The target is IscR, a bacterial iron-sulfur cluster regulator.

Target sequence: MKIVPTRRTDYAIRALVYLARDEDQMVTASKLSEEMAIPKGFLHQILPILRRSGLVTSRPGRTGGYLLARPADEVTLLDIVEATEGPLDGGECALKGGPCHWEEVCAVHWVWSASKDAFADQLREATLARIAADDLALADGTATIPLDAHRGKKRTS

Starting minibinder sequence: DDDDEAEKLMMKIIFAVYYYSKNDDEEAKKYLEEALELVDELIKNGENSFFYKVLKIIILRLLEKLS

Modelled complex:
């Protein structure tokens, strides 16, 4: 997997965030394009990927559209990234994509190899429901989720 | 350019997660604080802003766990 996301991943997140706003409402591709500023060309590439990956379902025809295939609180950022960029352990160079030519001499490769599982765990913790909720809060200008309202206990030394 | 800054961001997150997994809180926090500055700048640019907003959520959650 390439660690720098493509526009495909960002537009996929945009489409999924919009669908997560009302999980029972079928949404046309045209509506997704208009509401989330997704170019139609990219959307044509993205929606088949998301459908094949089990993230959306579709109904064909003129009255058709798209829905989330799973509840938004069960869809993770890891699911989205792997659908659009490929699996984390796919053997590709994390910086450039494709096969890594300099595996033995690339410090990025060694750190990535040692941290892949921990990175995947962080991506699994970010659900589509959480992402959509944070996006609505920012769009409304209601601004701040009070991050300091919850204080975790310090680790014992 | 923006691709260079995105690579820097992702590297800082990868190092932060690496050190977090090794219980090296000092190094993890250093990389997370640097990542937070970069991600805010990338969000302002408007490109890939949804992905960067999600990364910011991860950065802030990890910083909270380390505080």

All structures and binding effects described here come from computation, and none has been measured.

The mutant combining I14→N, V17→Y and F50→K scores far below the starting design. Originally, binder I14 rests against target I3 and W112, binder V17 against target A118 and F119, and binder F50 against a patch that includes target I13, R14 and M36. The mutant cannot be placed reliably, so its contacts are unknown. Adding polarity, bulk and charge at largely nonpolar sites could each be costly, but the effects cannot be separated. The starting sequence remains the working design.

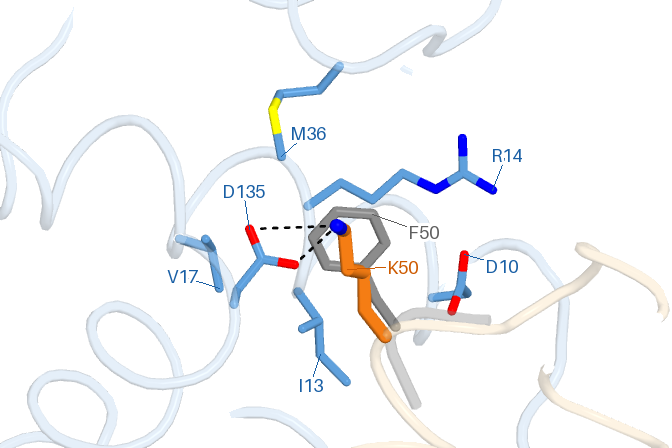
F50→K with target D10, I13, R14, V17, M36 and D135; in the close-ups, the old side chain is gray, the new one orange and target residues blue. Dashes in these pictures mark polar contacts in a single prediction; the text follows the consensus of the predictions, so the two can differ.

With F15→Q, F51→L and K53→R, predicted binding is essentially unchanged. In binder helix 1, Q15 only grazes target V111, which binder Y18 also leaves. In helix 3, L51 keeps target P5 and the backbone hydrogen bond to target D10 but gives up target T9 and I13, while R53 forms a salt bridge with target D135. The new ion pair may offset the lost packing, or each change may matter little. None is kept.

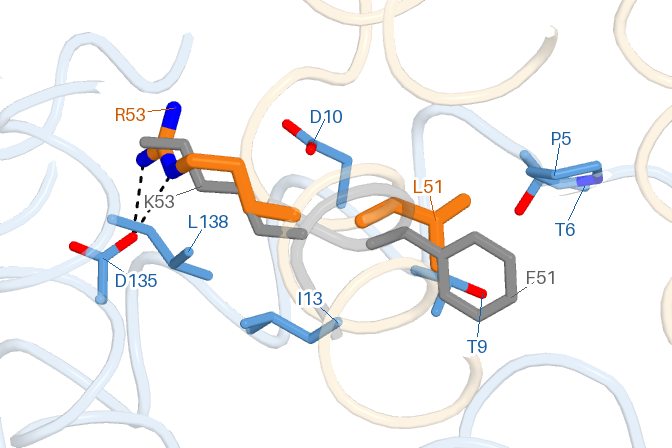
F51→L and K53→R with target P5, T9, D10, I13 and D135.

L62→M, near the end of helix 3, is predicted to be harmless. Methionine lies against target Q122 as leucine does, although binder E7 loses contact with target V4 elsewhere. Either nonpolar side chain appears adequate here, and the working design retains leucine.

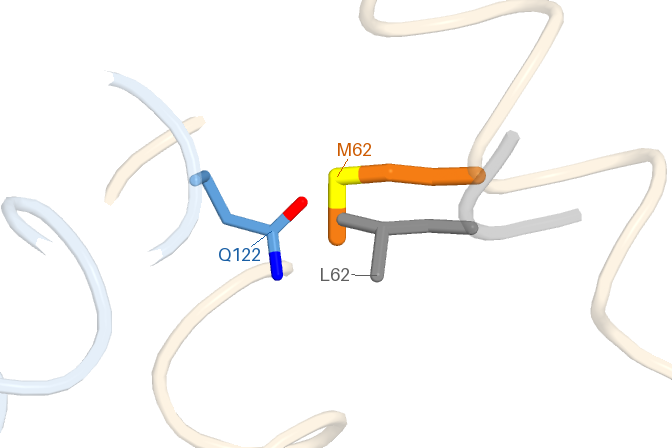
L62→M with target Q122.

The E7→A mutant scores about level with the working design. In helix 1, glutamate leans on target V4, whereas the shorter alanine hardly reaches it. That contact seems to contribute little, and the mutation is not adopted.

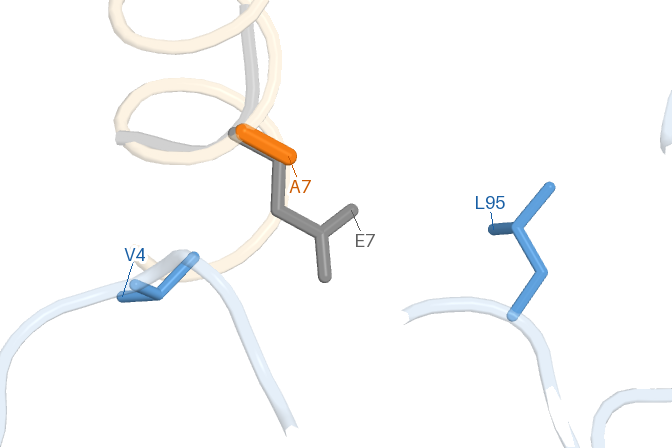
E7→A with target V4 and L95.

I58→T makes no appreciable difference to the modelled interaction. This helix 3 isoleucine only brushes target L77, Q122, L123 and A126, and the smaller, more polar threonine has no persistent partner. There is probably little packing to lose, and isoleucine stays.

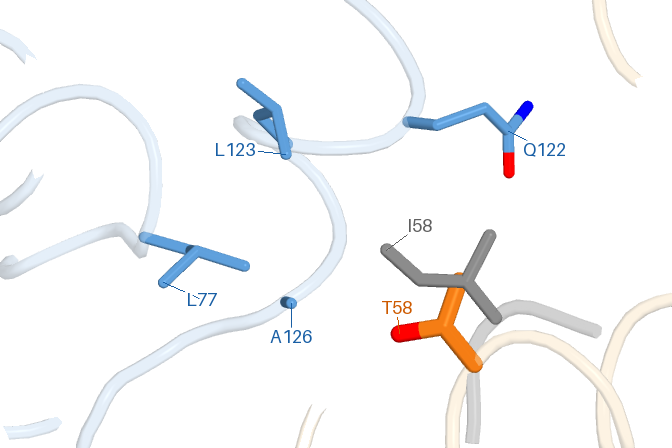
I58→T with target L77, Q122, L123 and A126.

With N48→L, the modelled interface improves greatly. In the loop preceding binder helix 3, asparagine contacts target D10, while leucine lies against both D10 and R7. Although these target residues are charged, their side chains include nonpolar carbons, which leucine may cover without the cost of stripping water from an amide. Binder M11 also gains target I3, while binder E7, Y18 and F51 lose target V4, V111 and T9, respectively. This mutant becomes the working design.

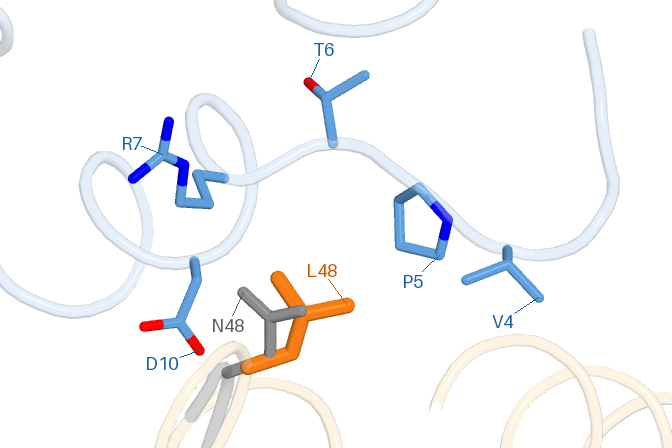
N48→L with target V4, P5, T6, R7 and D10.

Together, A6→S, E33→T and S49→A leave predicted binding about where it was. Binder S6 sits against target V4 just as alanine does, and position 33, in helix 2, makes no lasting contact in either form. At the start of helix 3, A49 loses the backbone hydrogen bond that serine makes to target D10. That bond appears dispensable in this combination, possibly because binder residues 50 and 51 still bond to D10. The mutations are set aside.

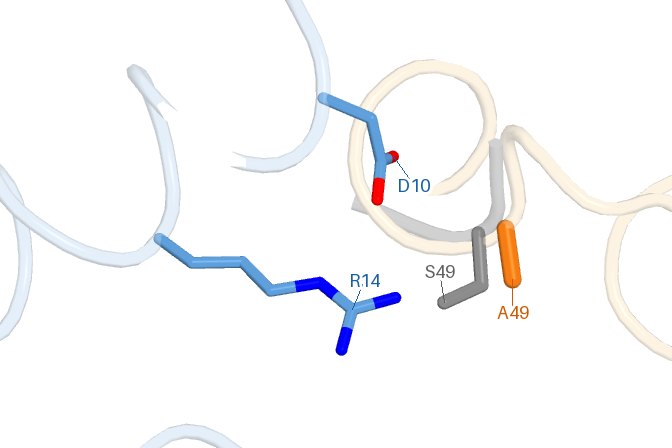
S49→A with target D10 and R14.

The mutant carrying N23→G, D40→T and K53→N scores below the working design. Binder positions 23, in a loop, and 40, in helix 2, stay clear of the target. Position 53 trades a glancing contact with target D135 for an equally faint one with target L138. The binder also moves, rearranging the contacts of helix 1. Losing a positive charge near D135 could matter, as could changes in the binder's own fold, but no single cause is established. All three are dropped.

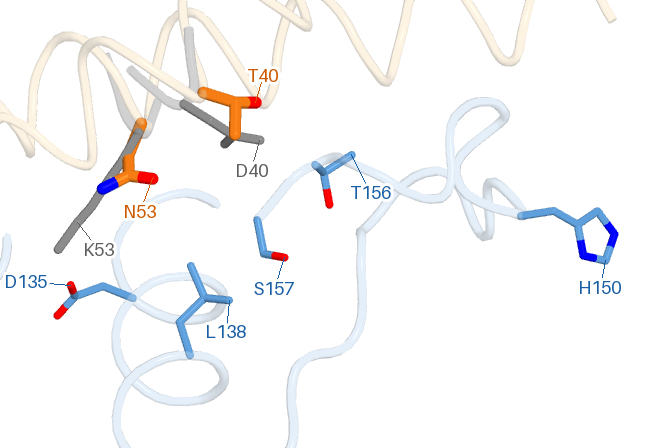
K53→N and D40→T with target D135, L138 and H150.

The modelled interaction gets weaker with E37→P, L60→Y and R61→Y. In the working design, binder R61 hydrogen-bonds to target Q122 and forms a salt bridge with target E125, despite the nearby positive charge of target R130. Tyrosine merely rests against E125. Binder Y60 loses leucine's marginal contact with target L147, and P37, away from the interface, may disrupt helix 2. Both the lost polar bonds and the proline are plausible causes, and the working design stands.

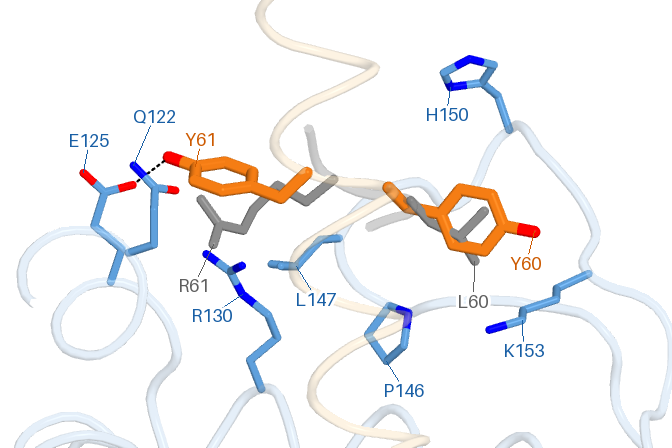
R61→Y and L60→Y with target Q122, E125, R130 and L147.

F51→K is predicted to be very harmful. Phenylalanine lies against target P5 and I13. Lysine keeps P5, hydrogen-bonds to its backbone and preserves the bond to target D10, but it leaves I13. The binder shifts, and its M10 and I13 separate from target F119. Since the earlier mutant containing L51 also lost target I13 without a clear penalty, the likelier problem is a charge placed in a nonpolar site. Phenylalanine is retained.

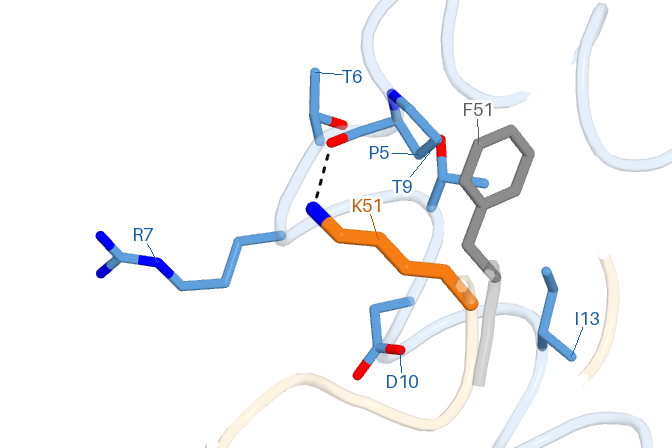
F51→K with target P5, T6, R7, T9, D10 and I13.

Combining L36→P, F50→L and F51→Y reduces predicted binding. Binder L50 keeps target I13 and R14 but no longer reaches M36 or D135, while Y51 reproduces the contacts of phenylalanine. The binder settles differently, and its L48 loses target R7. P36 does not meet the target, but proline lacks the backbone hydrogen that a helix needs and may distort helix 2. The loss cannot be assigned to one mutation, and none is carried forward.

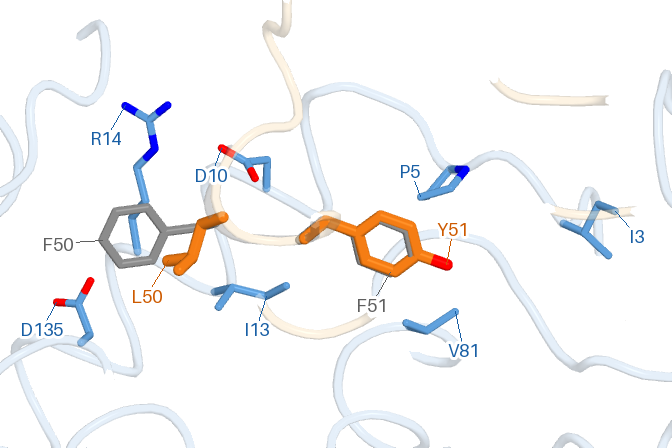
F50→L and F51→Y with target P5, D10, I13, R14 and D135.

The I57→M mutant scores above the working design. Both side chains lie against target D134 from helix 3, so the contacts do not explain the gain. Methionine is flexible and unbranched, and it may fit this surface or the helix more comfortably. M57 joins L48 in the working design.

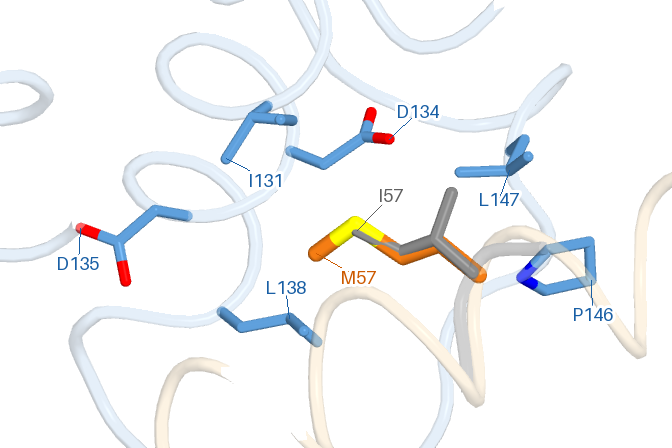
I57→M with target I131, D134, D135, L138 and L147.

On this background, L62→M leaves the modelled interface about as good as before. The contact with target Q122 again persists, while binder M10 loses target F119 and binder V17 loses target Q122. As in the earlier test, methionine offers no evident advantage and is not taken up.

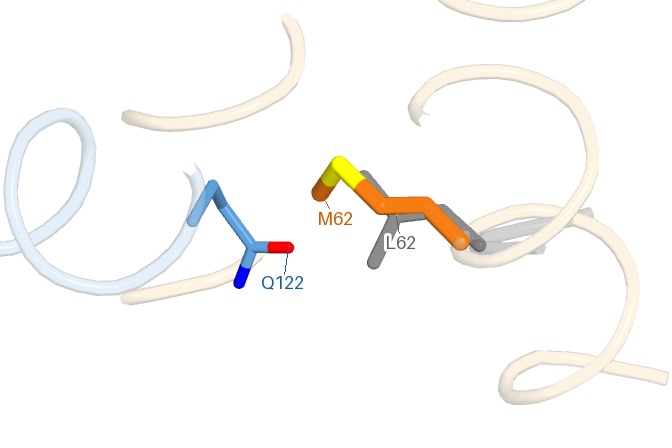
L62→M with target Q122.

Predicted binding is improved by I13→L, F50→A and I58→M together. Binder L13, in helix 1, keeps the contact with target F119. A50 retains target I13 and the backbone hydrogen bond to D10 but gives up R14, M36 and D135. M58 rests firmly against target Q122, which isoleucine only skims, and binder I14 loses target V111. The longer reach of methionine may help, although no mutation can be credited alone. The ring at position 50 is evidently not required in this combination. All three enter the working design.

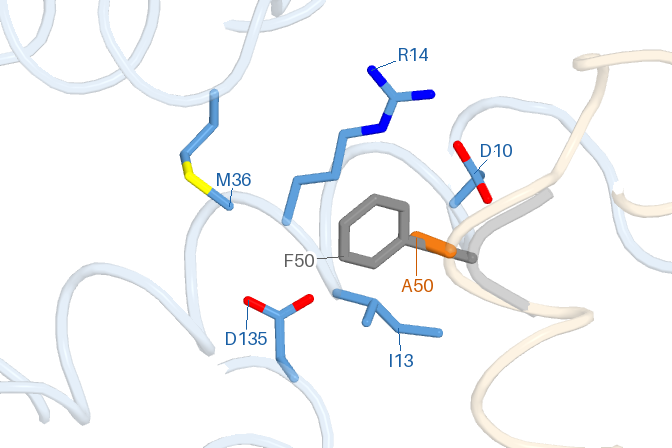
F50→A with target D10, I13, R14, M36 and D135.

Introduced alone, K53→N makes the modelled interaction weaker. Both lysine and asparagine contact target L138, and scattered gains and losses elsewhere offer no clear explanation. A long, positive side chain may suit this spot between L138 and the acidic target D135. That reading fits both the tolerated mutant containing R53 and the poorer one containing N53 seen earlier. Lysine stays.

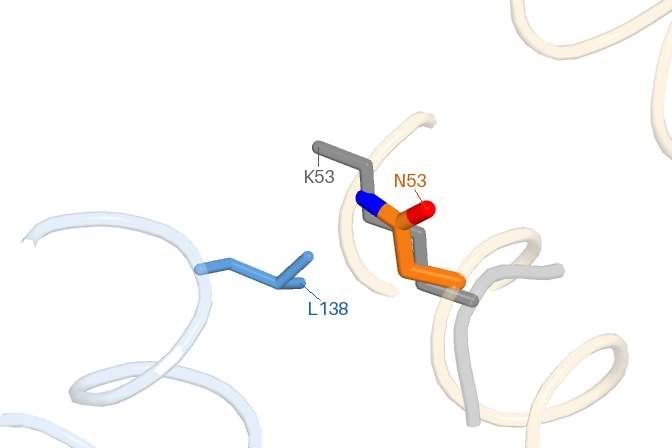
K53→N with target L138.

With E33→D, V54→T and R61→H, the modelled interface deteriorates. Binder position 33 remains out of contact. T54 keeps target L77 and I131 and adds I13, but brings a hydroxyl into these nonpolar surroundings. Binder R61 now lies along target R130 and I145 and forms a salt bridge with D134, whereas histidine only grazes target E125 and R130. Burying the hydroxyl or losing the ion pair could account for the decline, and the set is discarded.

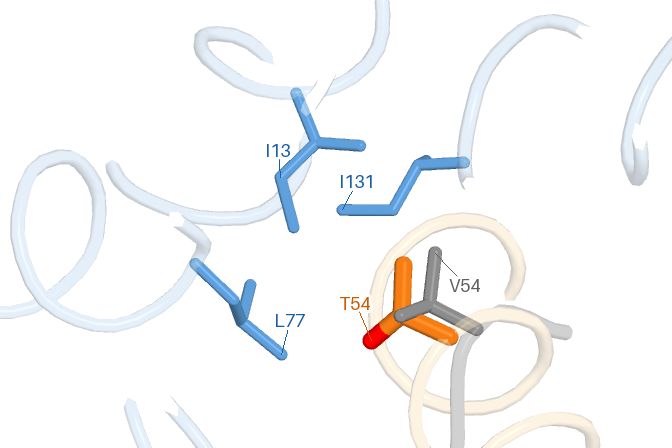
V54→T with target I13, L77 and I131.

M11→I is predicted to be neutral. In helix 1, methionine contacts target I3, whereas isoleucine meets target L95 and V108. Binder I14 and Y18 gain target V111, and binder K56 gains target I145. The added contacts bring no net benefit, suggesting that one nonpolar arrangement substitutes for another. Methionine is kept.

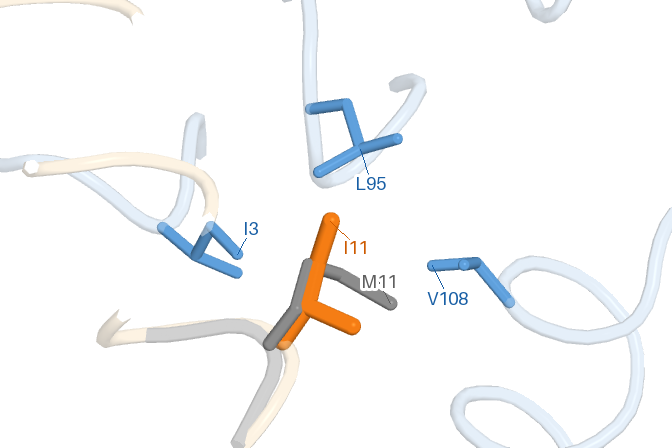
M11→I with target I3, L95 and V108.

The A35→S mutant scores much the same as the working design. Neither residue engages the target from this helix 2 position, and the small added hydroxyl seems to be accommodated. The mutation is not retained.

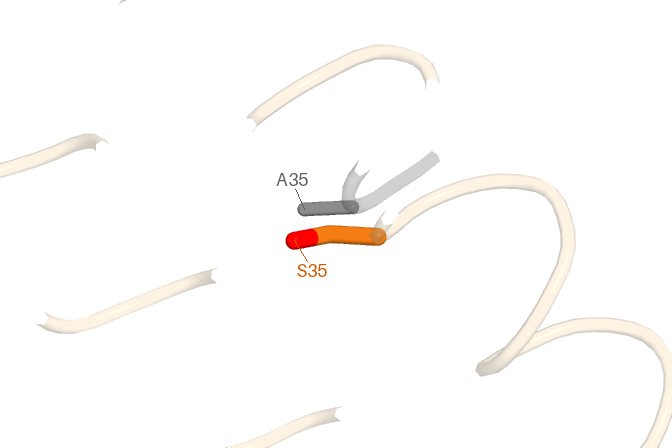
A35→S, with no target residue near enough to be drawn.

The best design overall carries I13→L, N48→L, F50→A, I57→M and I58→M. It scores far above the starting design, and its interface is predicted with confidence.

Final sequence: DDDDEAEKLMMKLIFAVYYYSKNDDEEAKKYLEEALELVDELIKNGELSAFYKVLKMMILRLLEKLS

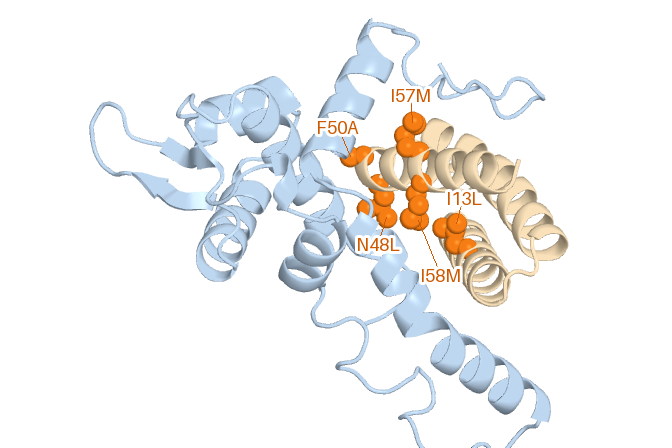
The whole final complex, with the target pale blue, the binder pale orange and side chains that differ from the start as orange spheres.

Against IscR, the predictions favor a largely nonpolar face built from binder helices 1 and 3 and the loop before helix 3. In helix 1, binder M10, M11, L13, I14, F15, V17 and Y18 cover target I3, V4, V111, W112, A114, S115, A118 and F119, although few of these positions are tested alone. The clearest preferences are for leucine at binder position 48, against target R7 and D10, and a nonpolar residue such as phenylalanine at 51, against target P5 and I13. Beside them, binder E47 pairs with target R7 and the backbone of residues 49 to 51 hydrogen-bonds to target D10. Position 50 can be as small as alanine.

Further along helix 3, the predictions favor a long, positive side chain at 53, near target D135 and L138, and methionine at 57, against target D134. Evidence from combined mutations also supports valine at 54 against target L77 and I131, methionine at 58 against target Q122, and arginine at 61 within reach of target E125 or D134. Position 62 accepts leucine or methionine.

The substitutions most clearly to avoid are lysine at 51 and asparagine at 53. Polar or oversized residues on the contact face of helix 1 at positions 14 and 17, lysine at 50 and prolines in helix 2 are also suspect, though each appears only alongside other mutations.